Biochemist: A glutamate sits on one of the target's helices, its charge right beside a patch of nonpolar side chains. The target is a STAS domain-containing protein from Oleispira, possibly just one domain of it, and the binder is an 87-residue helical miniprotein.

Target: MSEGHQVECGERMTIEKVESLYSQLESALLEHGKIELIADRVQQCDTASLQLIVNLLKASKQQGHSVIWIKPSQAIINVAELLGLIEPLELTQHIVR

Starting binder: SVSEEERKRIYELGKKEGIKDLMIELFLSFFMIPNPEILYDTVKKVVRYKKKYGKFLKKMIELVEDESLKKSKEVIKKAVEEVEKEQ

Predicted starting complex, target first:
């Protein structure tokens, strides 16, 4: 399977849910060098949540850690594209066309 | 940009008001959102989630003096005030 620690994003990546998700990711980064974001079930996301993930990705790179997307849903891709966050979210390889 | 002294004061304010560091970093990242319509909508959703975030944001923007951020500060203030009218 994969070498990284997997974290489930769930069905909603919204400000109400993302504080808990971010806490999980912070804890995982302290214990693991590679985190895999399992995002195939995400049906809904908002700007604040995606910006928090951008901040996480930046911090992890500065610490030499790796955080990658696993099967990011179309909902994530669509919102990231509308907000101009594809590149900061490192979703470029997940764009169809 | 937000100076190191300003960041320190903003974090001290956050600790006093019970705002976690991750939310402080999110709020600071609002100054990096170039599209004012996106910034406005984002702030409104955050303030609707918890009123204390709106109170914090109004104080945070007062601690930031950089003239290049004046428009962002105005957008943040307007978004907070709009949600506060909704009660």
């Amino acid at each position: 399977m994969s070498e990284g620690h997997q974290v489930e994003c769930g069905e909603r990546m919204t400000i109400e849910k993302v504080e808990s998700l971010y806490s999980q990711l912070e804890s995982a980064l302290l214990e693991h060098g590679k985190i895999e974001l399992i995002a195939d079930r995400v049906q809904q996301c908002d700007t604040a949540s995606l910006q928090l993930i951008v901040n996480l990705l930046k911090a992890s790179k500065q610490q030499g850690h790796s955080v990658i997307w696993i099967k990011p849903s179309q909902a994530i891709i669509n919102v990231a594209e509308l907000l101009g966050l594809i590149e900061p979210l490192e979703l470029t390889q997940h764009i169809v066309r | 940009s937000v100076s190191e002294e300003e960041r320190k004061r903003i974090y001290e304010l956050g600790k006093k008001e019970g705002i976690k560091d991750l939310m402080i970093e999110l709020f600071l990242s609002f100054f990096m959102i170039p599209n004012p319509e996106i910034l406005y909508d984002t702030v409104k959703k955050v303030v609707r989630y918890k009123k204390k975030y709106g109170k914090f944001l109004k104080k945070m923007i007062e601690l930031v003096e950089d003239e290049s951020l004046k428009k962002s500060k105005e957008v943040i203030k307007k978004a907070v005030e709009e949600v506060e009218k909704e009660q």

Structural biologist: That glutamate is the target's E19. The binder's third helix, and the loop and helix after it, approach E19, while its second helix lies across the target's Y22, A48, Q51 and L52. Every structure and binding effect here comes from computation, not experiment.

Biochemist: The first round swaps two binder residues, L26V/Y49R. L26, in helix 2, rests against the target's A48, Q51 and L52. Y49, in helix 3, covers the target's I15, E16 and E19 and hydrogen-bonds to E19. Does the variant hold on as well as the start?

Structural biologist: No, it is predicted to hold on far less well, and no reliable bound structure emerges. Valine may be too short for the patch, and arginine, though it complements glutamate, lacks the ring that covers I15. The starting design remains the incumbent, the best so far.

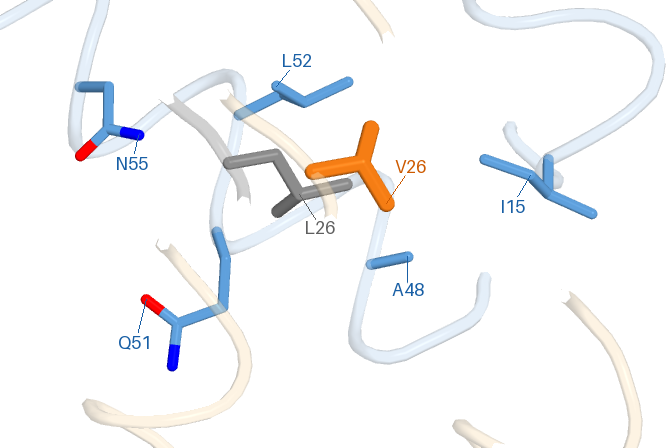
L26V near the target's A48, Q51 and L52, with the old side chain gray, the new one orange and target residues blue. Each close-up shows one of several predicted models, with close polar atoms joined by dashes; the description keeps to bonds found in a majority of the models.

Biochemist: In E25N/I33L, the helix 2 glutamate only grazes the target's N55, and the loop isoleucine has no lasting contact. Is this an improvement?

Structural biologist: Yes, a predicted improvement, and it becomes the incumbent. N25 still only grazes N55 and L33 has no steady partner, so the contacts don't explain the gain.

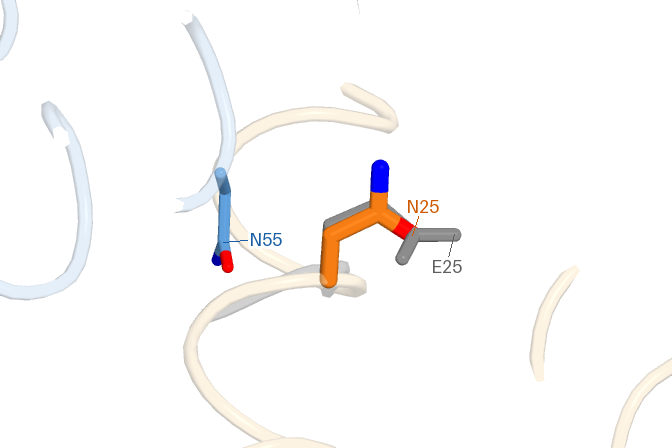
E25N beside the target's N55.

Biochemist: Then L22F/M32Y, both in helix 2. L22 leans on the target's Y22 and L52, while M32 makes no stable contact. Which way does affinity move?

Structural biologist: Sharply upward in the prediction, and both swaps are carried forward. F22 lies against the target's E19 and Y22, trading away L52, while Y32 stays unengaged. A broad ring beside the target's tyrosine is a plausible reason, though the swaps aren't separated.

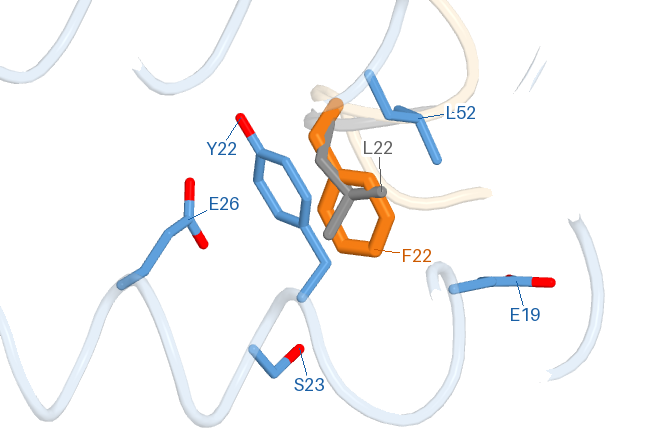
L22F among the target's E19, Y22 and L52.

Biochemist: F22V/K50M changes that ring on the target's E19 and Y22, plus the loop lysine that forms a salt bridge with E19. Does it gain or lose affinity?

Structural biologist: It loses a great deal of predicted affinity, with no trustworthy placement on the target. Valine offers much less surface and methionine has no charge for E19, so either could be responsible.

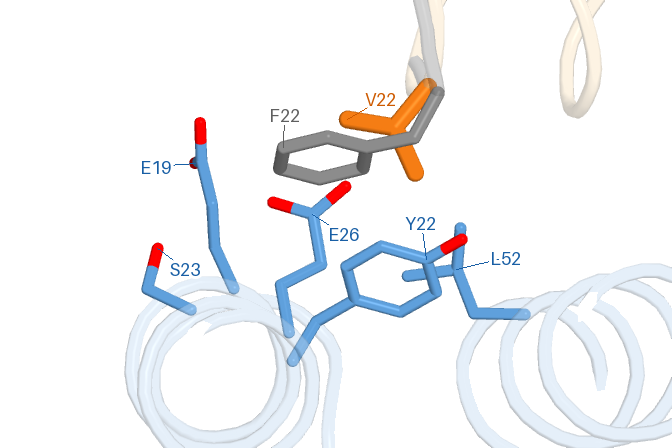
F22V with the target's E19 and Y22.

Biochemist: Consider S29N/E37I. S29, in helix 2, touches the target's Q51, and E37, in helix 3, has no regular partner. True or false: it would outperform the incumbent.

Structural biologist: True, as modelled, and it takes over. N29 keeps the Q51 contact and adds a hydrogen bond to the target's N55. The longer amide probably reaches a partner that serine cannot. I37 makes no steady contact, though it could contribute indirectly.

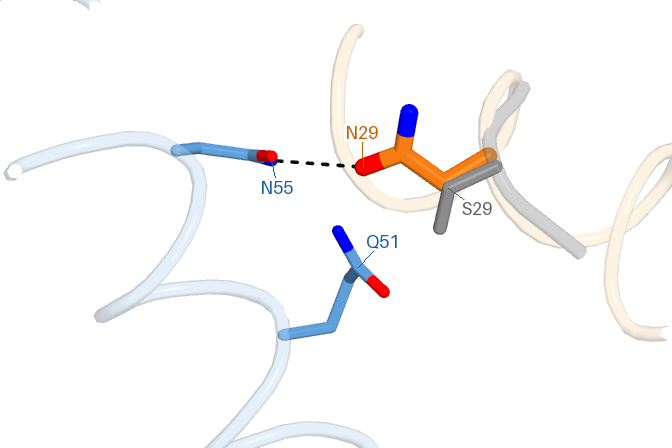
S29N next to the target's Q51 and N55.

Biochemist: Next is L33G/Y49W. In the incumbent, L33 now touches the target's T47, and Y49 still spans I15, E16 and E19. Would the binder lose grip?

Structural biologist: Yes, its predicted grip loosens greatly, leaving no dependable pose. Glycine removes the side chain at T47 and may slacken the loop, while tryptophan is bulkier than tyrosine and lacks its hydroxyl.

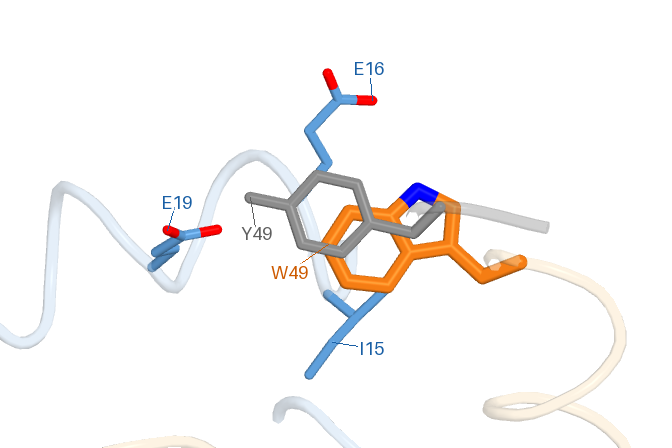
Y49W facing the target's I15, E16 and E19.

Biochemist: Y49F/Y53K replaces Y49 and a helix 4 tyrosine, both hydrogen-bonded to the target's E19. Does it hold on as well?

Structural biologist: No, the computed hold is far weaker. F49 keeps the target's I15 and E16 but loses E19. K53 forms a salt bridge with E19, yet the binder's K50 loses its own, and N29 leaves the target's Q51. The new lysine seems to replace an existing charge pair without adding one.

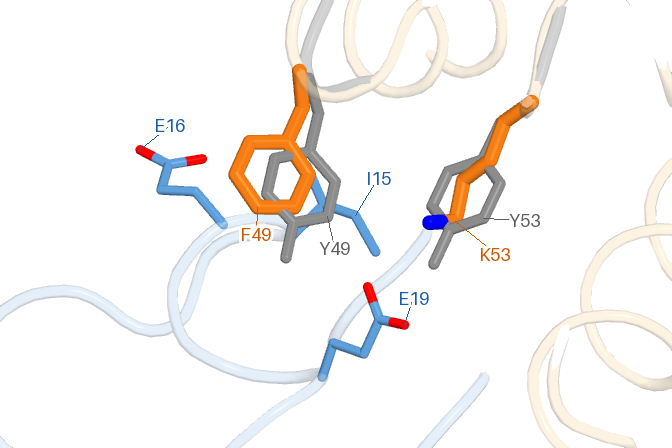
Y49F and Y53K around the target's I15, E16 and E19.

Biochemist: Now F22R/M23L. F22 covers the target's E19 and Y22, and its neighbor M23 also rests on E19. Is that a step forward?

Structural biologist: No, a large predicted step backward. R22 keeps the target's Y22 and forms a salt bridge with its E26, but L23 hardly reaches E19. The binder's Y49 no longer lies against E19, N29 leaves Q51, and a hydrogen bond from its loop residue K20 to the target's S23 disappears. The new charge pair apparently cannot repay those losses.

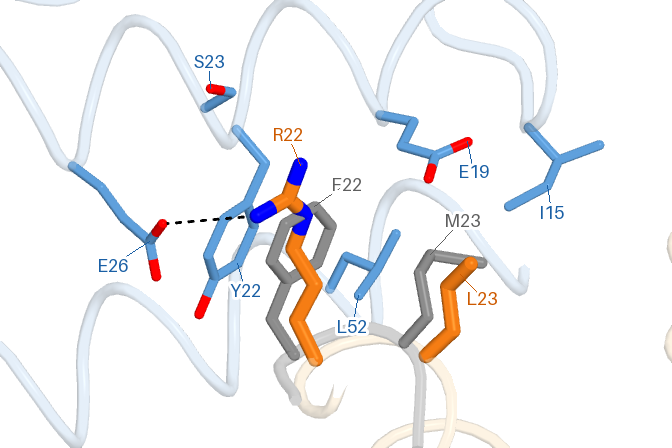
F22R and M23L near the target's E19, Y22 and E26.

Biochemist: F22K/L33S changes the ring at the target's E19 and Y22 and the leucine at its T47. Where does affinity go?

Structural biologist: Steeply downward, by prediction, and the complex can't be modelled with confidence. Both swaps put polar groups in place of nonpolar contact surface, which is the likely cost.

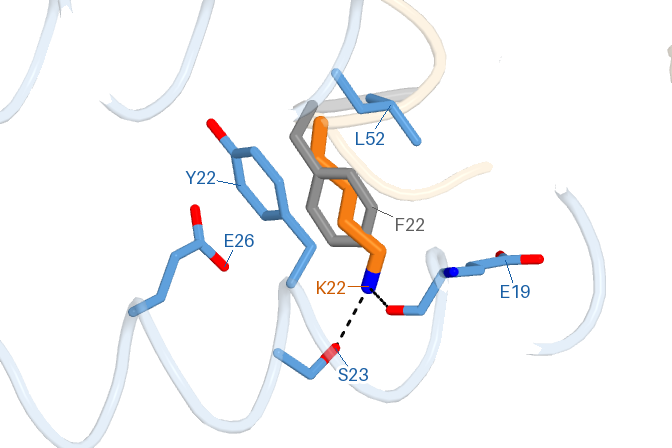
F22K by the target's E19, Y22 and E26.

Biochemist: Take F22I/Y53R, altering the same ring and the tyrosine that hydrogen-bonds to the target's E19. Gain or loss?

Structural biologist: A heavy predicted loss, without a credible bound arrangement. Isoleucine is nonpolar but branches near the backbone and has no flat face. Arginine may also crowd the binder's K50 with more positive charge.

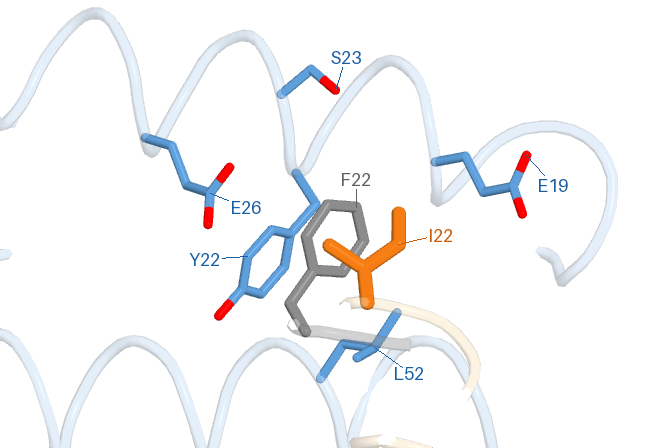
F22I alongside the target's E19 and Y22.

Biochemist: L26K/Y49F alters the leucine on the target's A48, Q51 and L52 and the tyrosine on its I15, E16 and E19. True or false: this beats the incumbent.

Structural biologist: False, it is expected to underperform badly, and its position is uncertain. Lysine would bring charge into a largely nonpolar patch, and phenylalanine cannot hydrogen-bond to E19.

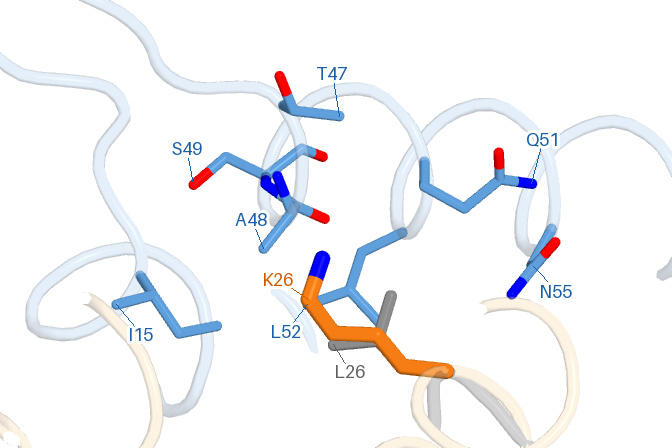
L26K laid onto the earlier design's pose, near the target's A48, Q51 and L52.

Biochemist: With F22Y/L26F, the old residues touch the target's E19 and Y22, and its A48, Q51 and L52, respectively. Would the grip loosen?

Structural biologist: Yes, considerably, in the model. The binder's new tyrosine keeps both partners and hydrogen-bonds to the backbone of E19, but F26 loses A48. Elsewhere, the binder's M23 gains L52, its L33 moves from T47 to Q51, and its D41 bonds to T47, while K20 loses S23 and N29 loses Q51. I suspect the ring at 26 shifts the helix.

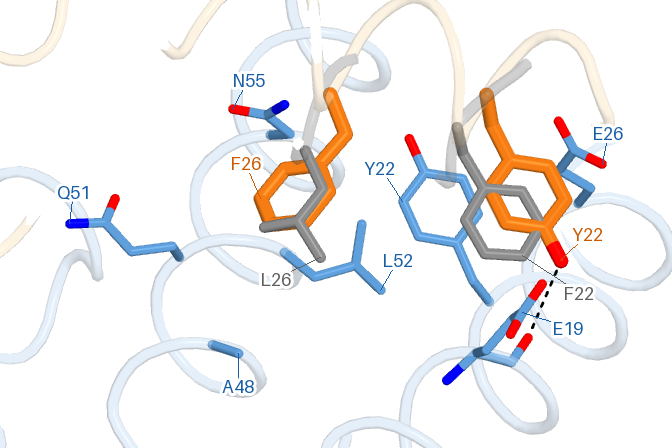
F22Y and L26F against the target's E19, Y22, A48, Q51 and L52.

Biochemist: V46F/Y49W lies in helix 3. V46 just brushes the target's I15 and A48, and Y49 covers I15, E16 and E19. Does it hold on as well?

Structural biologist: No, far less well by prediction, with no convincing complex. The enlarged side chains sit one helical turn apart and may crowd each other near I15.

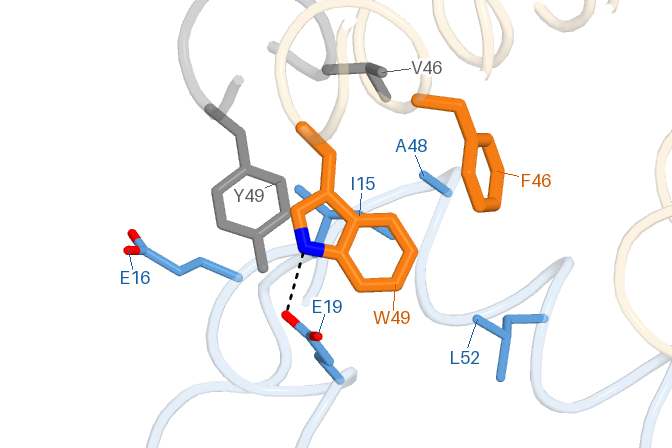
V46F and Y49W near the target's I15, E19 and A48.

Biochemist: In L26Q/N29K, L26 contacts the target's A48, Q51 and L52, while N29 touches Q51 and bonds to N55. Is it an improvement?

Structural biologist: No, a major computed setback, and no firm pose appears. Glutamine is roughly leucine's size but polar, so it probably suits the patch poorly, and lysine may overshoot N55.

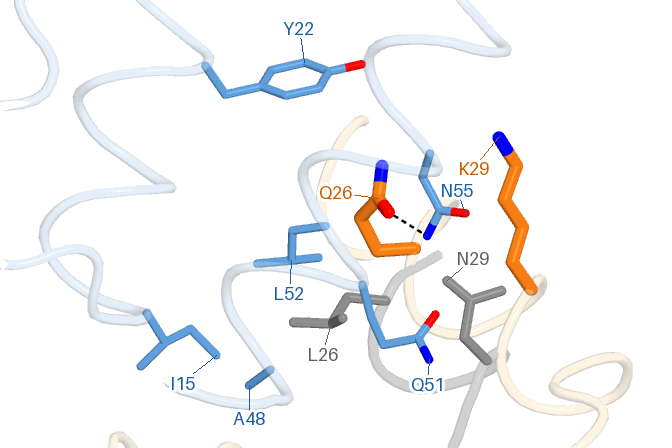
L26Q and N29K opposite the target's A48, Q51, L52 and N55.

Biochemist: L26F/Y53G changes that leucine on the target's A48, Q51 and L52 and the tyrosine bonded to its E19. Which direction does affinity take?

Structural biologist: Far downward, as predicted, with the binding mode unresolved. Glycine cannot supply the side-chain hydrogen bond and tends to weaken helices, and phenylalanine may be too large at 26.

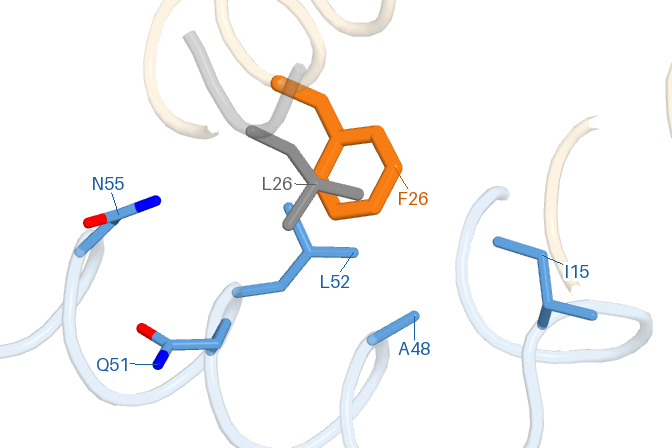
L26F beside the target's A48, Q51 and L52.

Biochemist: L26W/V46L involves two residues near the target's A48. L26 also touches Q51 and L52, and V46 skims I15. Is affinity gained or lost?

Structural biologist: Much predicted affinity is lost. W26 reaches the target's I15, Q51, L52 and N55 but not A48, and L46 has no steady contact. The binder's K45 gains the target's D46, while N29 loses Q51 and L33 loses T47. The big ring may prop the surfaces apart.

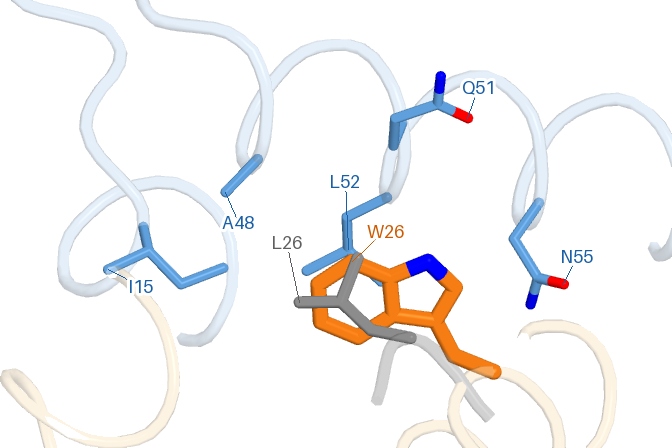
L26W amid the target's I15, A48, Q51, L52 and N55.

Biochemist: For I38T/T42N, both in helix 3, I38 sits against the target's T47 and L83, and T42 against T47 and A48. True or false: it outperforms the incumbent.

Structural biologist: False, it is predicted to fall far short, and it can't be placed reliably. Threonine offers L83 less nonpolar surface, and asparagine lacks the methyl that probably suits T47 and A48.

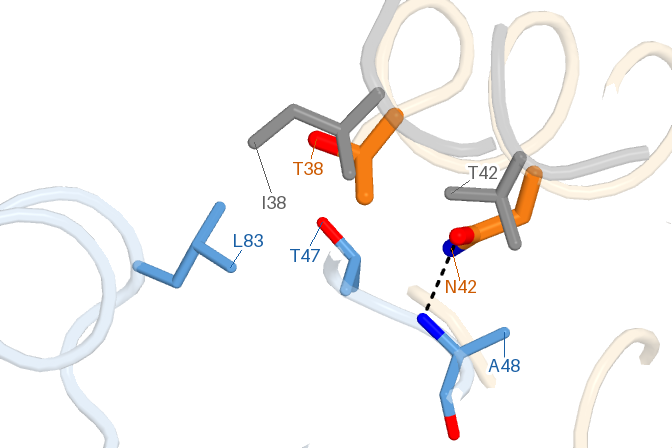
I38T and T42N by the target's T47, A48 and L83.

Biochemist: K50Q/Y53D changes the lysine salt-bridged to the target's E19 and the tyrosine hydrogen-bonded to it. Would it lose grip?

Structural biologist: Yes, the modelled grip is much looser. Q50 still hydrogen-bonds to E19, but D53 has no stable contact. The binder's V46 gains the target's I15, while K20 loses S23, and L26 and N29 lose Q51. Removing a positive charge and adding a negative one likely disfavors approach to a glutamate.

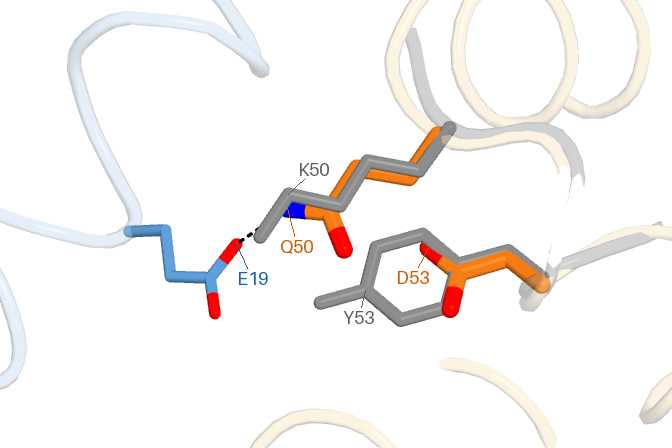
K50Q and Y53D around the target's E19.

Biochemist: L26F/P34E pairs the leucine on the target's A48, Q51 and L52 with a loop proline that has no steady contact. Does it hold on as well?

Structural biologist: No, its predicted hold is far poorer. F26 touches the target's I15, Q51, L52 and N55 but loses A48, and E34 stays unengaged. The binder's F22, M23 and K45 gain the target's E26, L52 and D46, respectively, but N29 loses Q51, and L33 and I38 lose T47. This resembles the shift with tryptophan, implicating bulk at 26, though losing proline could also alter the loop.

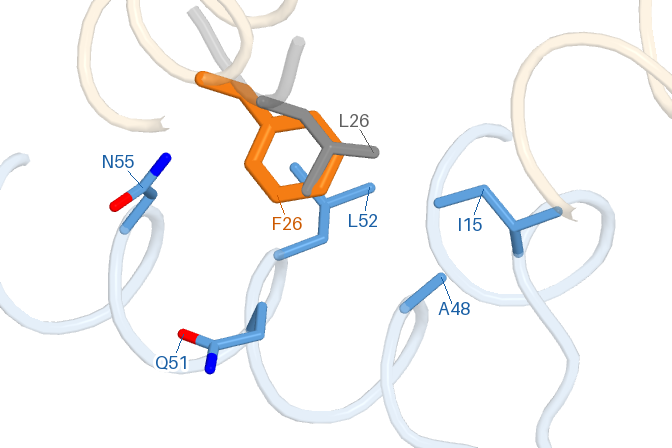
L26F with the target's I15, A48, Q51, L52 and N55.

Biochemist: Which design comes out best overall?

Structural biologist: The incumbent from round five, carrying L22F/E25N/S29N/M32Y/I33L/E37I. It is predicted to bind far better than the start, with a confidently modelled interface.

Final binder: SVSEEERKRIYELGKKEGIKDFMINLFLNFFYLPNPIILYDTVKKVVRYKKKYGKFLKKMIELVEDESLKKSKEVIKKAVEEVEKEQ

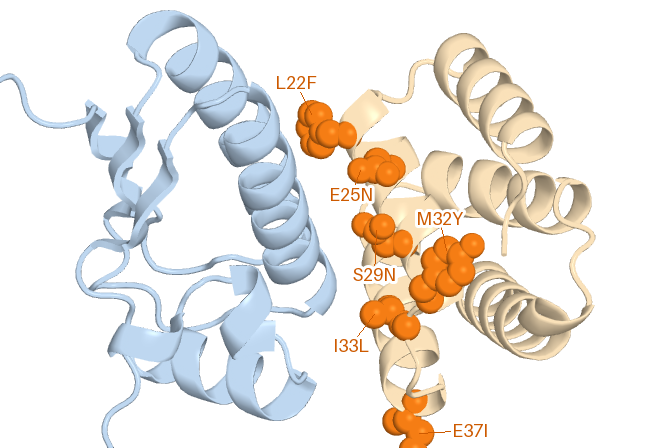
The whole final complex, with the target pale blue, the binder pale orange and side chains that differ from the start as orange spheres.

Biochemist: So what does this target want from a binder?

Structural biologist: Swaps came in pairs, so individual preferences are inferences. Around the target's E19, the predictions favor hydrogen-bonding tyrosines at binder positions 49 and 53, a positive lysine at 50 and methionine alongside at 23. They favor phenylalanine at 22 against the target's E19 and Y22, and a medium-sized nonpolar leucine at 26 against A48, Q51 and L52. Asparagine at 29 suits the target's N55, K20 bonds to its S23, and L33, I38 and T42 supply nonpolar surface around its T47, A48 and L83.

The predictions argue against small, polar or aromatic replacements at 26, branched valine or isoleucine and positive charges at 22, and giving up the hydroxyls or adding an acid near E19. New salt bridges and larger side chains are not favored when they cost the binder its existing fit.